The starting design was a 70-residue minibinder that laid two helices and their connecting loop against its target, a bacterial FMN-dependent NADPH-azoreductase. All structures and binding effects described here were computed, not measured in the laboratory.

Target sequence: MTRTSTTPANSATPADAGTSTGTGPADPVRLAVIIGSVRAGRYGPTVARWFTGEITGRDDVVVDVVDLLGSDLAPRMDRDPDPDLGARLAAADAFVVVTPEYNHSYPAGLKIAIDAFHSEWAAKPVGFVSYGGRSGGIRAVEHLRTVFVELHGAPVRDAVSLPDYWTLFDDDGALTDDGSAAQAAQLLAGQLVWWGRALRDARARHGALA

Starting binder sequence: HNFFDPDNPKTIELFRQIRDEINNTVPISDLSEESLYKMFKFIVRELTKGLFTNEELKRLFQLFLAYVRA

Predicted complex (target, then binder):
């Protein structure tokens, strides 16, 4: 048992655990922001840095940036992947997948990481921050929604899409749009917090999904 | 150092990585030279952690144009 608990599971009775702390910041959603591209020269870290910067002021979320580059994903599936990656996914209450659209779909490395795990995705909301050419990566997102549904994930309605992304970021990696991407990021974060808390409570009450 | 020699294997590998990242997102032939330079500059800065000045980036970009149009 590698989980830690902030409740008085340290010999406290269940009745003692019923005392409310009364604040949202005491129970934030643990959000894993997954950088889905592993190609050299990828833009994913810049997009992820922008997204986390947009939501860093929130009291209701704690971000773990999970970069797939440098993780041993075992693409031949002949050994277990990086155990640190599995632990970080299991600990998350919600996911954001930061992904380019490559060739009308999502990157191969992202699918390898998704396929390497199973229960770690289940009964958790999944959001998307995509980037690409004219489409802004929405085709990659549509393909991924069905993948996560198969794994018992819960894709949320709001998303961030960054079309023609090379026109949107300045030389310092800051987004230069009209503020609509930042608004989309806040809507997405709100959805992930709502669903993340709801599904975390459901997992605690009912155990593993199906 | 020798990145400005178009026959240097390190330059060729850098240009291949840049070409492939761009083409996976959008065909290079669909980009204006201005858009292509923006993408090139971003990728080079990411791959080299800001090694090159703006003037060096412009010079390197001219070599890259020759590489992708060959």
């Amino acid at each position: 048992m590698t989980r830690t608990s902030t409740t008085p599971a340290n010999s406290a009775t269940p009745a003692d655990a019923g005392t409310s702390t009364g604040t949202g910041p005491a129970d934030p959603v643990r959000l894993a922001v997954i950088i889905g591209s592993v190609r050299a020269g990828r833009y994913g870290p810049t997009v992820a840095r922008w997204f986390t910067g947009e939501i860093t002021g929130r009291d209701d979320v704690v971000v773990d940036v999970v970069d797939l580059l440098g993780s041993d994903l075992a693409p031949r599936m002949d050994r277990d992947p990086d155990p640190d990656l599995g632990a970080r996914l299991a600990a998350a209450d919600a996911f954001v997948v930061v992904t380019p659209e490559y060739n009308h779909s999502y990157p191969a490395g992202l699918k390898i990481a998704i396929d390497a795990f199973h229960s770690e995705w289940a009964a958790k909301p999944v959001g998307f921050v995509s980037y690409g050419g004219r489409s802004g990566g929405i085709r990659a997102v549509e393909h991924l929604r069905t993948v996560f549904v198969e794994l018992h994930g819960a894709p949320v309605r709001d998303a961030v899409s960054l079309p023609d992304y090379w026109t949107l970021f300045d030389d310092d990696g800051a987004l230069t749009d009209d503020g609509s991407a930042a608004q989309a990021a806040q809507l997405l974060a709100g959805q992930l917090v709502w669903w993340g808390r709801a599904l975390r409570d459901a997992r605690a009450r009912h155990g593993a999904l199906a | 150092h020798n990145f400005f020699d178009p026959d240097n294997p390190k330059t060729i590998e850098l240009f291949r990585q840049i070409r492939d990242e761009i083409n996976n997102t959008v065909p290079i032939s669909d980009l204006s030279e201005e858009s292509l330079y923006k993408m090139f500059k971003f990728i080079v800065r990411e791959l080299t952690k800001g090694l090159f000045t703006n003037e060096e980036l412009k010079r390197l970009f001219q070599l890259f144009l020759a590489y992708v149009r060959a």

On binder helix 1, E21 and N24 hydrogen-bonded to target Y102 and N103, respectively. Binder V26, L31, S35 and M39 gathered around target W166. Helix 2 also met target A40, G41 and Y43, and its K41 and R45 formed salt bridges with target D171.

Trial 1 introduced L31K+F42R, replacing a loop leucine against target W166 and a helix 2 phenylalanine against target Y43. Carrying both, the binder was predicted to interact more weakly than the starting design. No reliable pose emerged. Placing charges at hydrophobic contacts may have been costly, but neither mutation could be blamed individually.

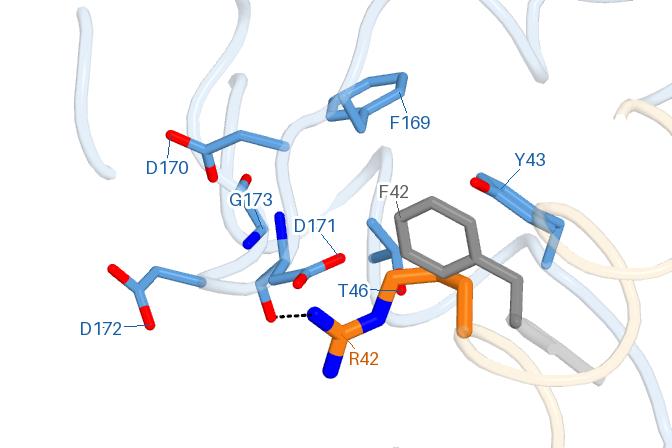
F42R near target Y43, T46 and D171, with the old side chain gray, the new one orange and target residues blue. Dashes in these pictures mark polar contacts in a single prediction; a bond that most other predictions lack is treated as absent in the text.

Trial 2 made T25V in helix 1, where threonine touched target G132. Grafting it onto the starting design left the predicted grip about unchanged. Valine additionally reached target Y102 and Y165, but losses elsewhere, including the salt bridge from binder D20 to target R39, may have offset this.

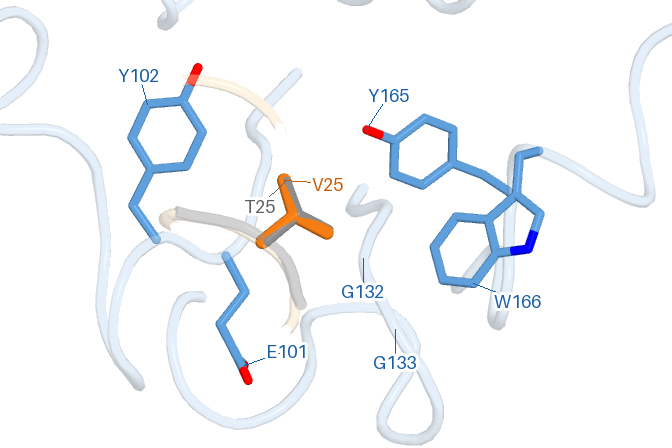
T25V near target Y102, G132 and Y165.

Trial 3 tested L47F in helix 2, where leucine rested on target A40 and G41. The variant was expected to bind on par with the starting design. Phenylalanine kept only the A40 contact, and gains and losses elsewhere apparently balanced.

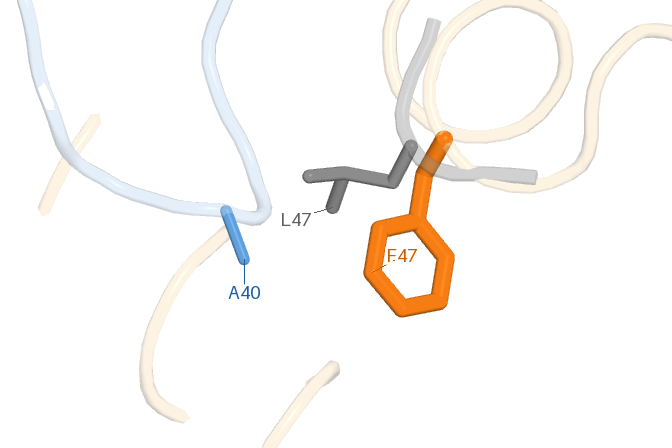
L47F beside target A40, with the old binder laid onto the new pose.

In trial 4, E21K replaced the helix 1 glutamate that touched target G41 and hydrogen-bonded to target Y102. Predicted affinity weakened sharply, and the binder could not be placed with confidence. Lysine cannot accept a hydrogen bond as glutamate does, and its charge probably suited nearby target R39 and R42 poorly.

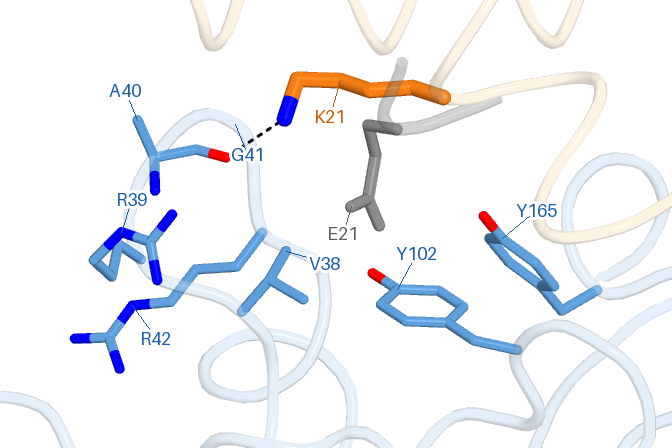
E21K near target R39, G41, R42 and Y102.

Trial 5 made M39N in helix 2, where methionine lay against target W166. Compared with the starting design, it produced far looser modelled binding. No dependable pose was found; a short, polar amide was presumably a poor substitute for a flexible, nonpolar chain beside the indole ring.

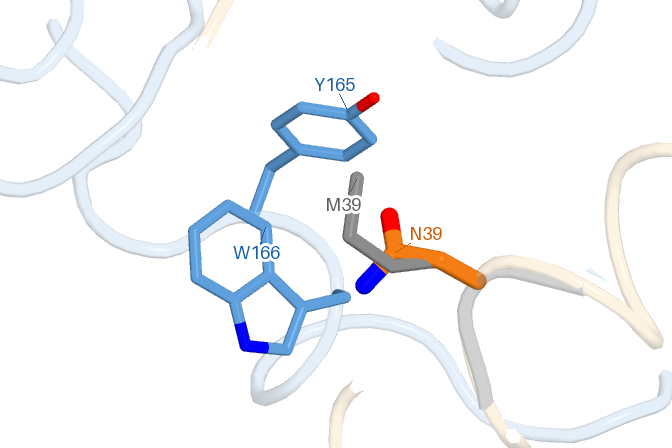
M39N near target Y165 and W166, with the variant laid onto the earlier design's pose.

Trial 6, E46D, shortened a helix 2 glutamate that only grazed target R42, P45 and T46. Predicted binding held roughly steady. Aspartate kept the charge and merely brushed target G41 and R42, consistent with a peripheral role.

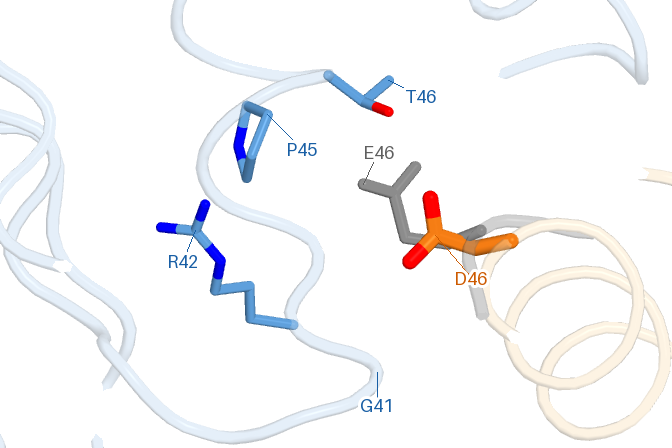
E46D near target G41, R42, P45 and T46.

Trial 7, L31S, removed the loop leucine from target W166. With this mutation, the binder formed a weaker computed interaction than the starting design, which remained the current lead. Serine made no lasting target contact, and binder R45 lost its salt bridge to target D171. Binder K38 now met W166, but apparently could not replace the lost hydrophobic cover.

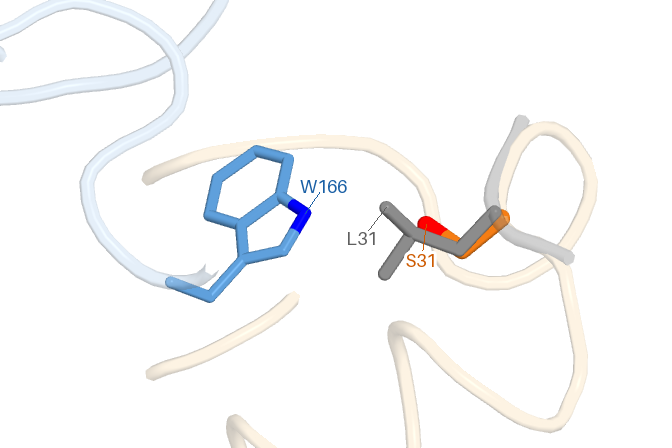
L31S beside target W166.

Trial 8 tested F42H, at the phenylalanine against target Y43. Adding it improved the predicted grip, and the variant became the current lead. Histidine kept the Y43 contact and also reached target T46, while binder T25 shifted from target G132 to Y102. A smaller, polar ring plausibly suited a site bordered by a threonine hydroxyl.

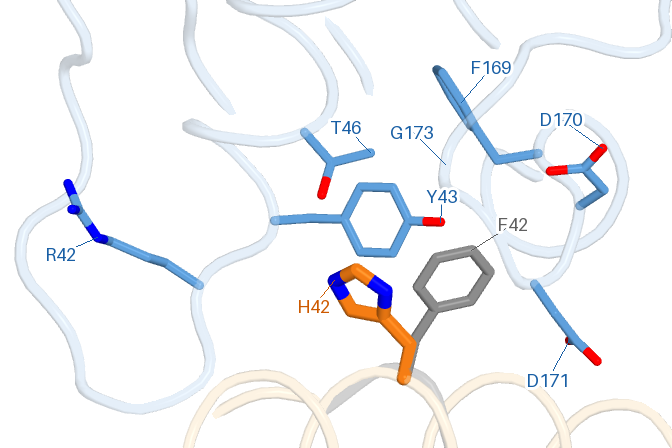
F42H near target R42, Y43 and T46.

Trial 9 introduced E21T+K41H. In the current lead, binder E21 had a salt bridge to target R39 alongside its G41 and Y102 contacts, and binder K41 paired with target D171. The variant was expected to bind far more weakly. Threonine touched only R39, and histidine scarcely reached D171. Losing both salt bridges and the Y102 hydrogen bond probably mattered, although each mutation's share was unresolved.

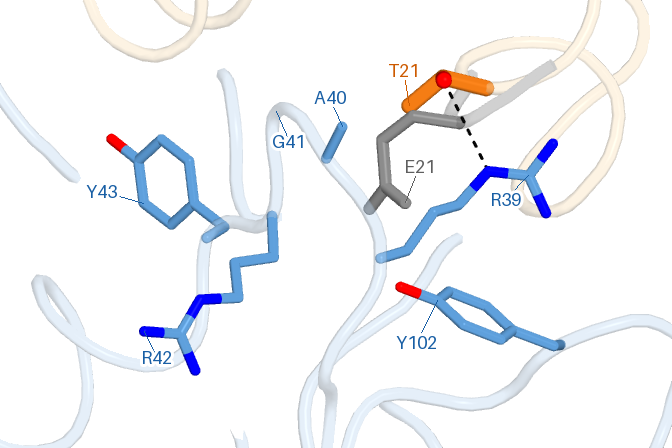
E21T near target R39, G41 and Y102.

Trial 10, H42W, enlarged the ring lying against target Y43 and T46. The mutation weakened predicted affinity. Tryptophan kept both contacts and added target R42, but binder Q17 lost target A40 and binder T25 moved from target Y102 to G132. The bulkier ring may have disturbed the seating of helix 1.

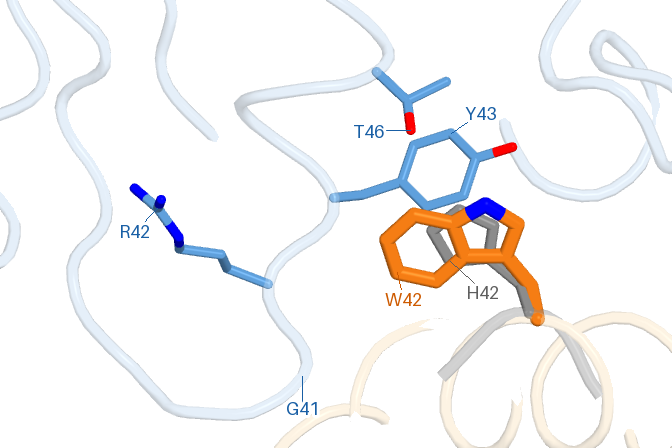
H42W near target R42, Y43 and T46.

Trial 11 made E46H, at a glutamate that formed a salt bridge with target R49 in the current lead. Compared with that design, it produced looser modelled binding. Histidine only skimmed target R42 and P45. Given the earlier tolerance of aspartate, a negative charge seemed useful near these arginines.

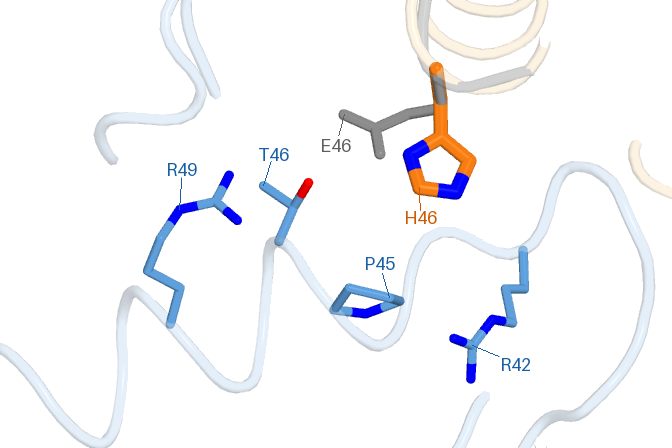
E46H near target R42, P45 and R49.

Trial 12 introduced T25V+L47I, where threonine touched target Y102 and leucine touched target A40 and G41. Predicted binding improved over the current lead, and both mutations were carried forward. Valine contacted target Y102, G132 and Y165, isoleucine kept leucine's partners, and binder H42 gained a hydrogen bond to the backbone of target R42. Valine plausibly suited its aromatic neighbours, but T25V alone had been neutral in the starting design, so the gain may have depended on L47I or on the presence of H42.

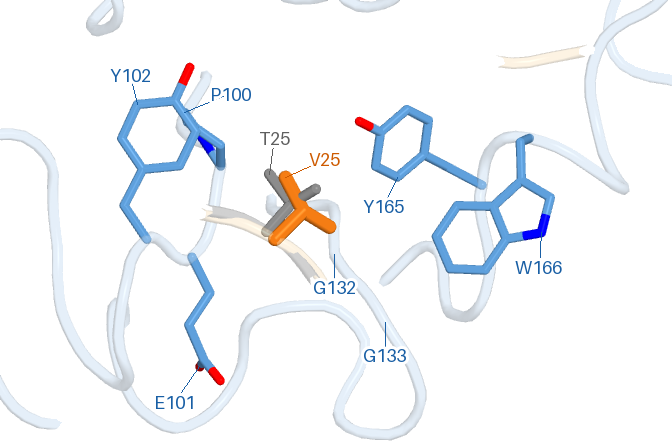
T25V near target Y102, G132, Y165 and W166.

Trial 13, I43A, trimmed a helix 2 isoleucine resting on target G41. Carrying it, the binder formed a stronger predicted interaction and became the current lead. Alanine still touched G41, binder S35 settled against target W166, and the hydrogen bond from binder H42 moved from the target R42 backbone to target T46. The smaller side chain may have let the helix sit more snugly.

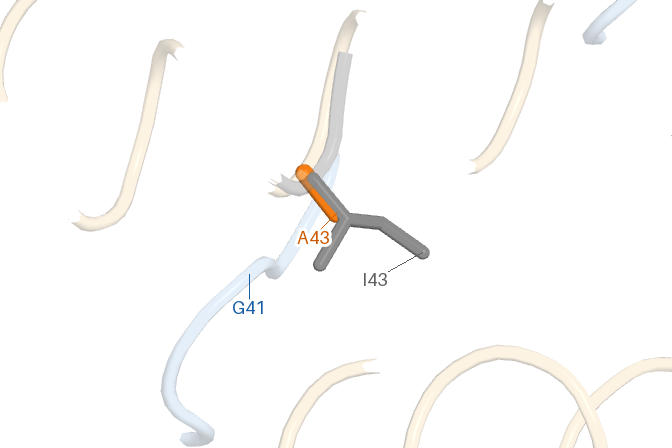
I43A beside target G41.

Trial 14 tested M39H, at the methionine against target W166. Grafting it onto the current lead greatly loosened the predicted grip. No trustworthy pose resulted; the rigid, polar ring probably could not reproduce methionine's fit.

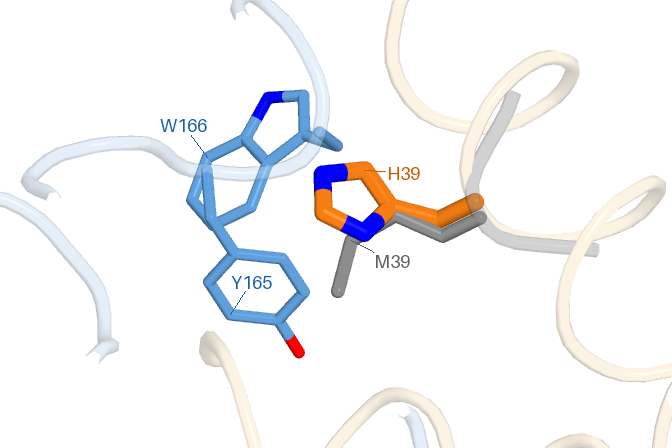
M39H near target Y165 and W166, with the variant laid onto the earlier design's pose.

Trial 15 made I47M, where isoleucine covered target A40 and G41. The variant was expected to bind about as well as the current lead and was not retained. Methionine touched the same residues, suggesting that this patch accepted several hydrophobic shapes.

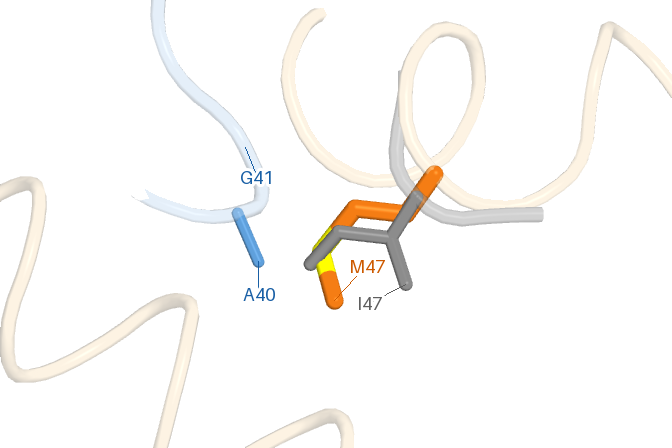
I47M beside target A40 and G41.

Trial 16 introduced D20G+L31F. The helix 1 aspartate by now hardly reached target R39, while the loop leucine lay on target W166. The pair left predicted affinity essentially as it was and was not retained. Glycine remained marginal and phenylalanine kept the W166 contact. Binder M39 gained target Y165 while binder S35 lost its hold on W166, changes that may have cancelled.

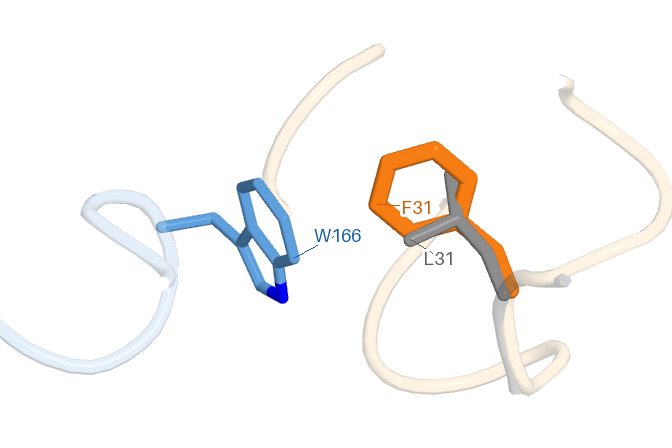
L31F beside target W166.

Trial 17, M39Y, put a large aromatic residue where methionine met target W166. Relative to the current lead, it produced far looser computed binding. Without a reliable pose, contacts could not explain the result, though tyrosine may have been too bulky and rigid.

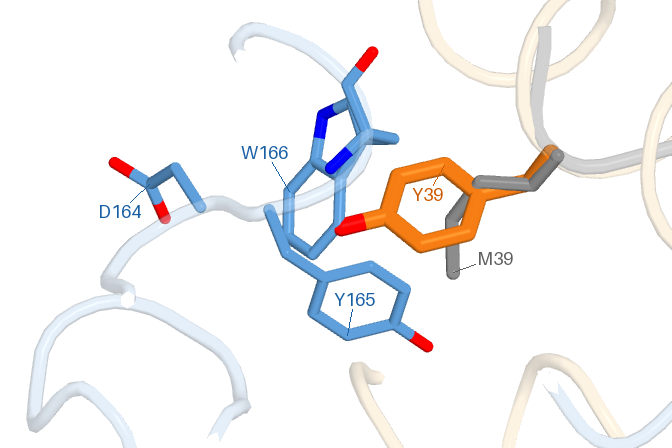
M39Y near target D164, Y165 and W166, with the variant laid onto the earlier design's pose.

The best design overall was that of trial 13, carrying T25V+F42H+I43A+L47I. It had a confidently modelled interface and was predicted to bind far better than the starting design.

Final binder sequence: HNFFDPDNPKTIELFRQIRDEINNVVPISDLSEESLYKMFKHAVREITKGLFTNEELKRLFQLFLAYVRA

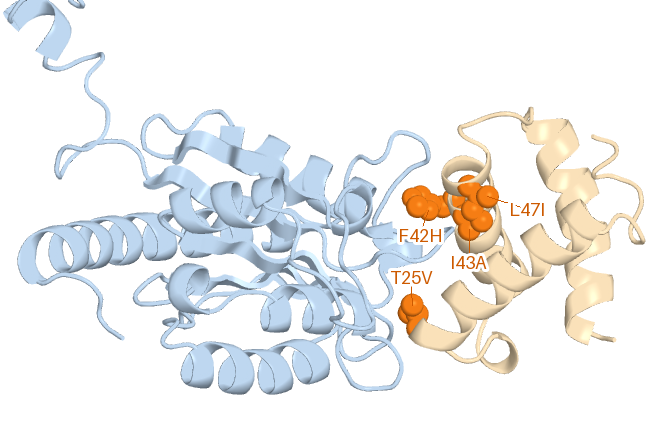
The final complex, with the target pale blue, the binder pale orange and side chains that differ from the start as orange spheres.

For this target, the predictions favored glutamate at binder position 21, engaging target R39 and Y102, and hydrophobic cover for target W166 from methionine at 39 and a large nonpolar residue at 31. Along helix 2 they favored histidine at 42 against target Y43 and T46, a small alanine at 43 against target G41, and an acidic residue at 46. Position 47 tolerated several hydrophobic side chains, with isoleucine favored in combination with valine at 25. The best design also kept the hydrogen bonds from binder N24 to target N103 and the salt bridges from binder K41 and R45 to target D171, although none of these positions was varied alone. The predictions argued most strongly against lysine at 21, the E21T+K41H pair, and polar or aromatic replacements at 39, and also against serine at 31, tryptophan at 42 and histidine at 46.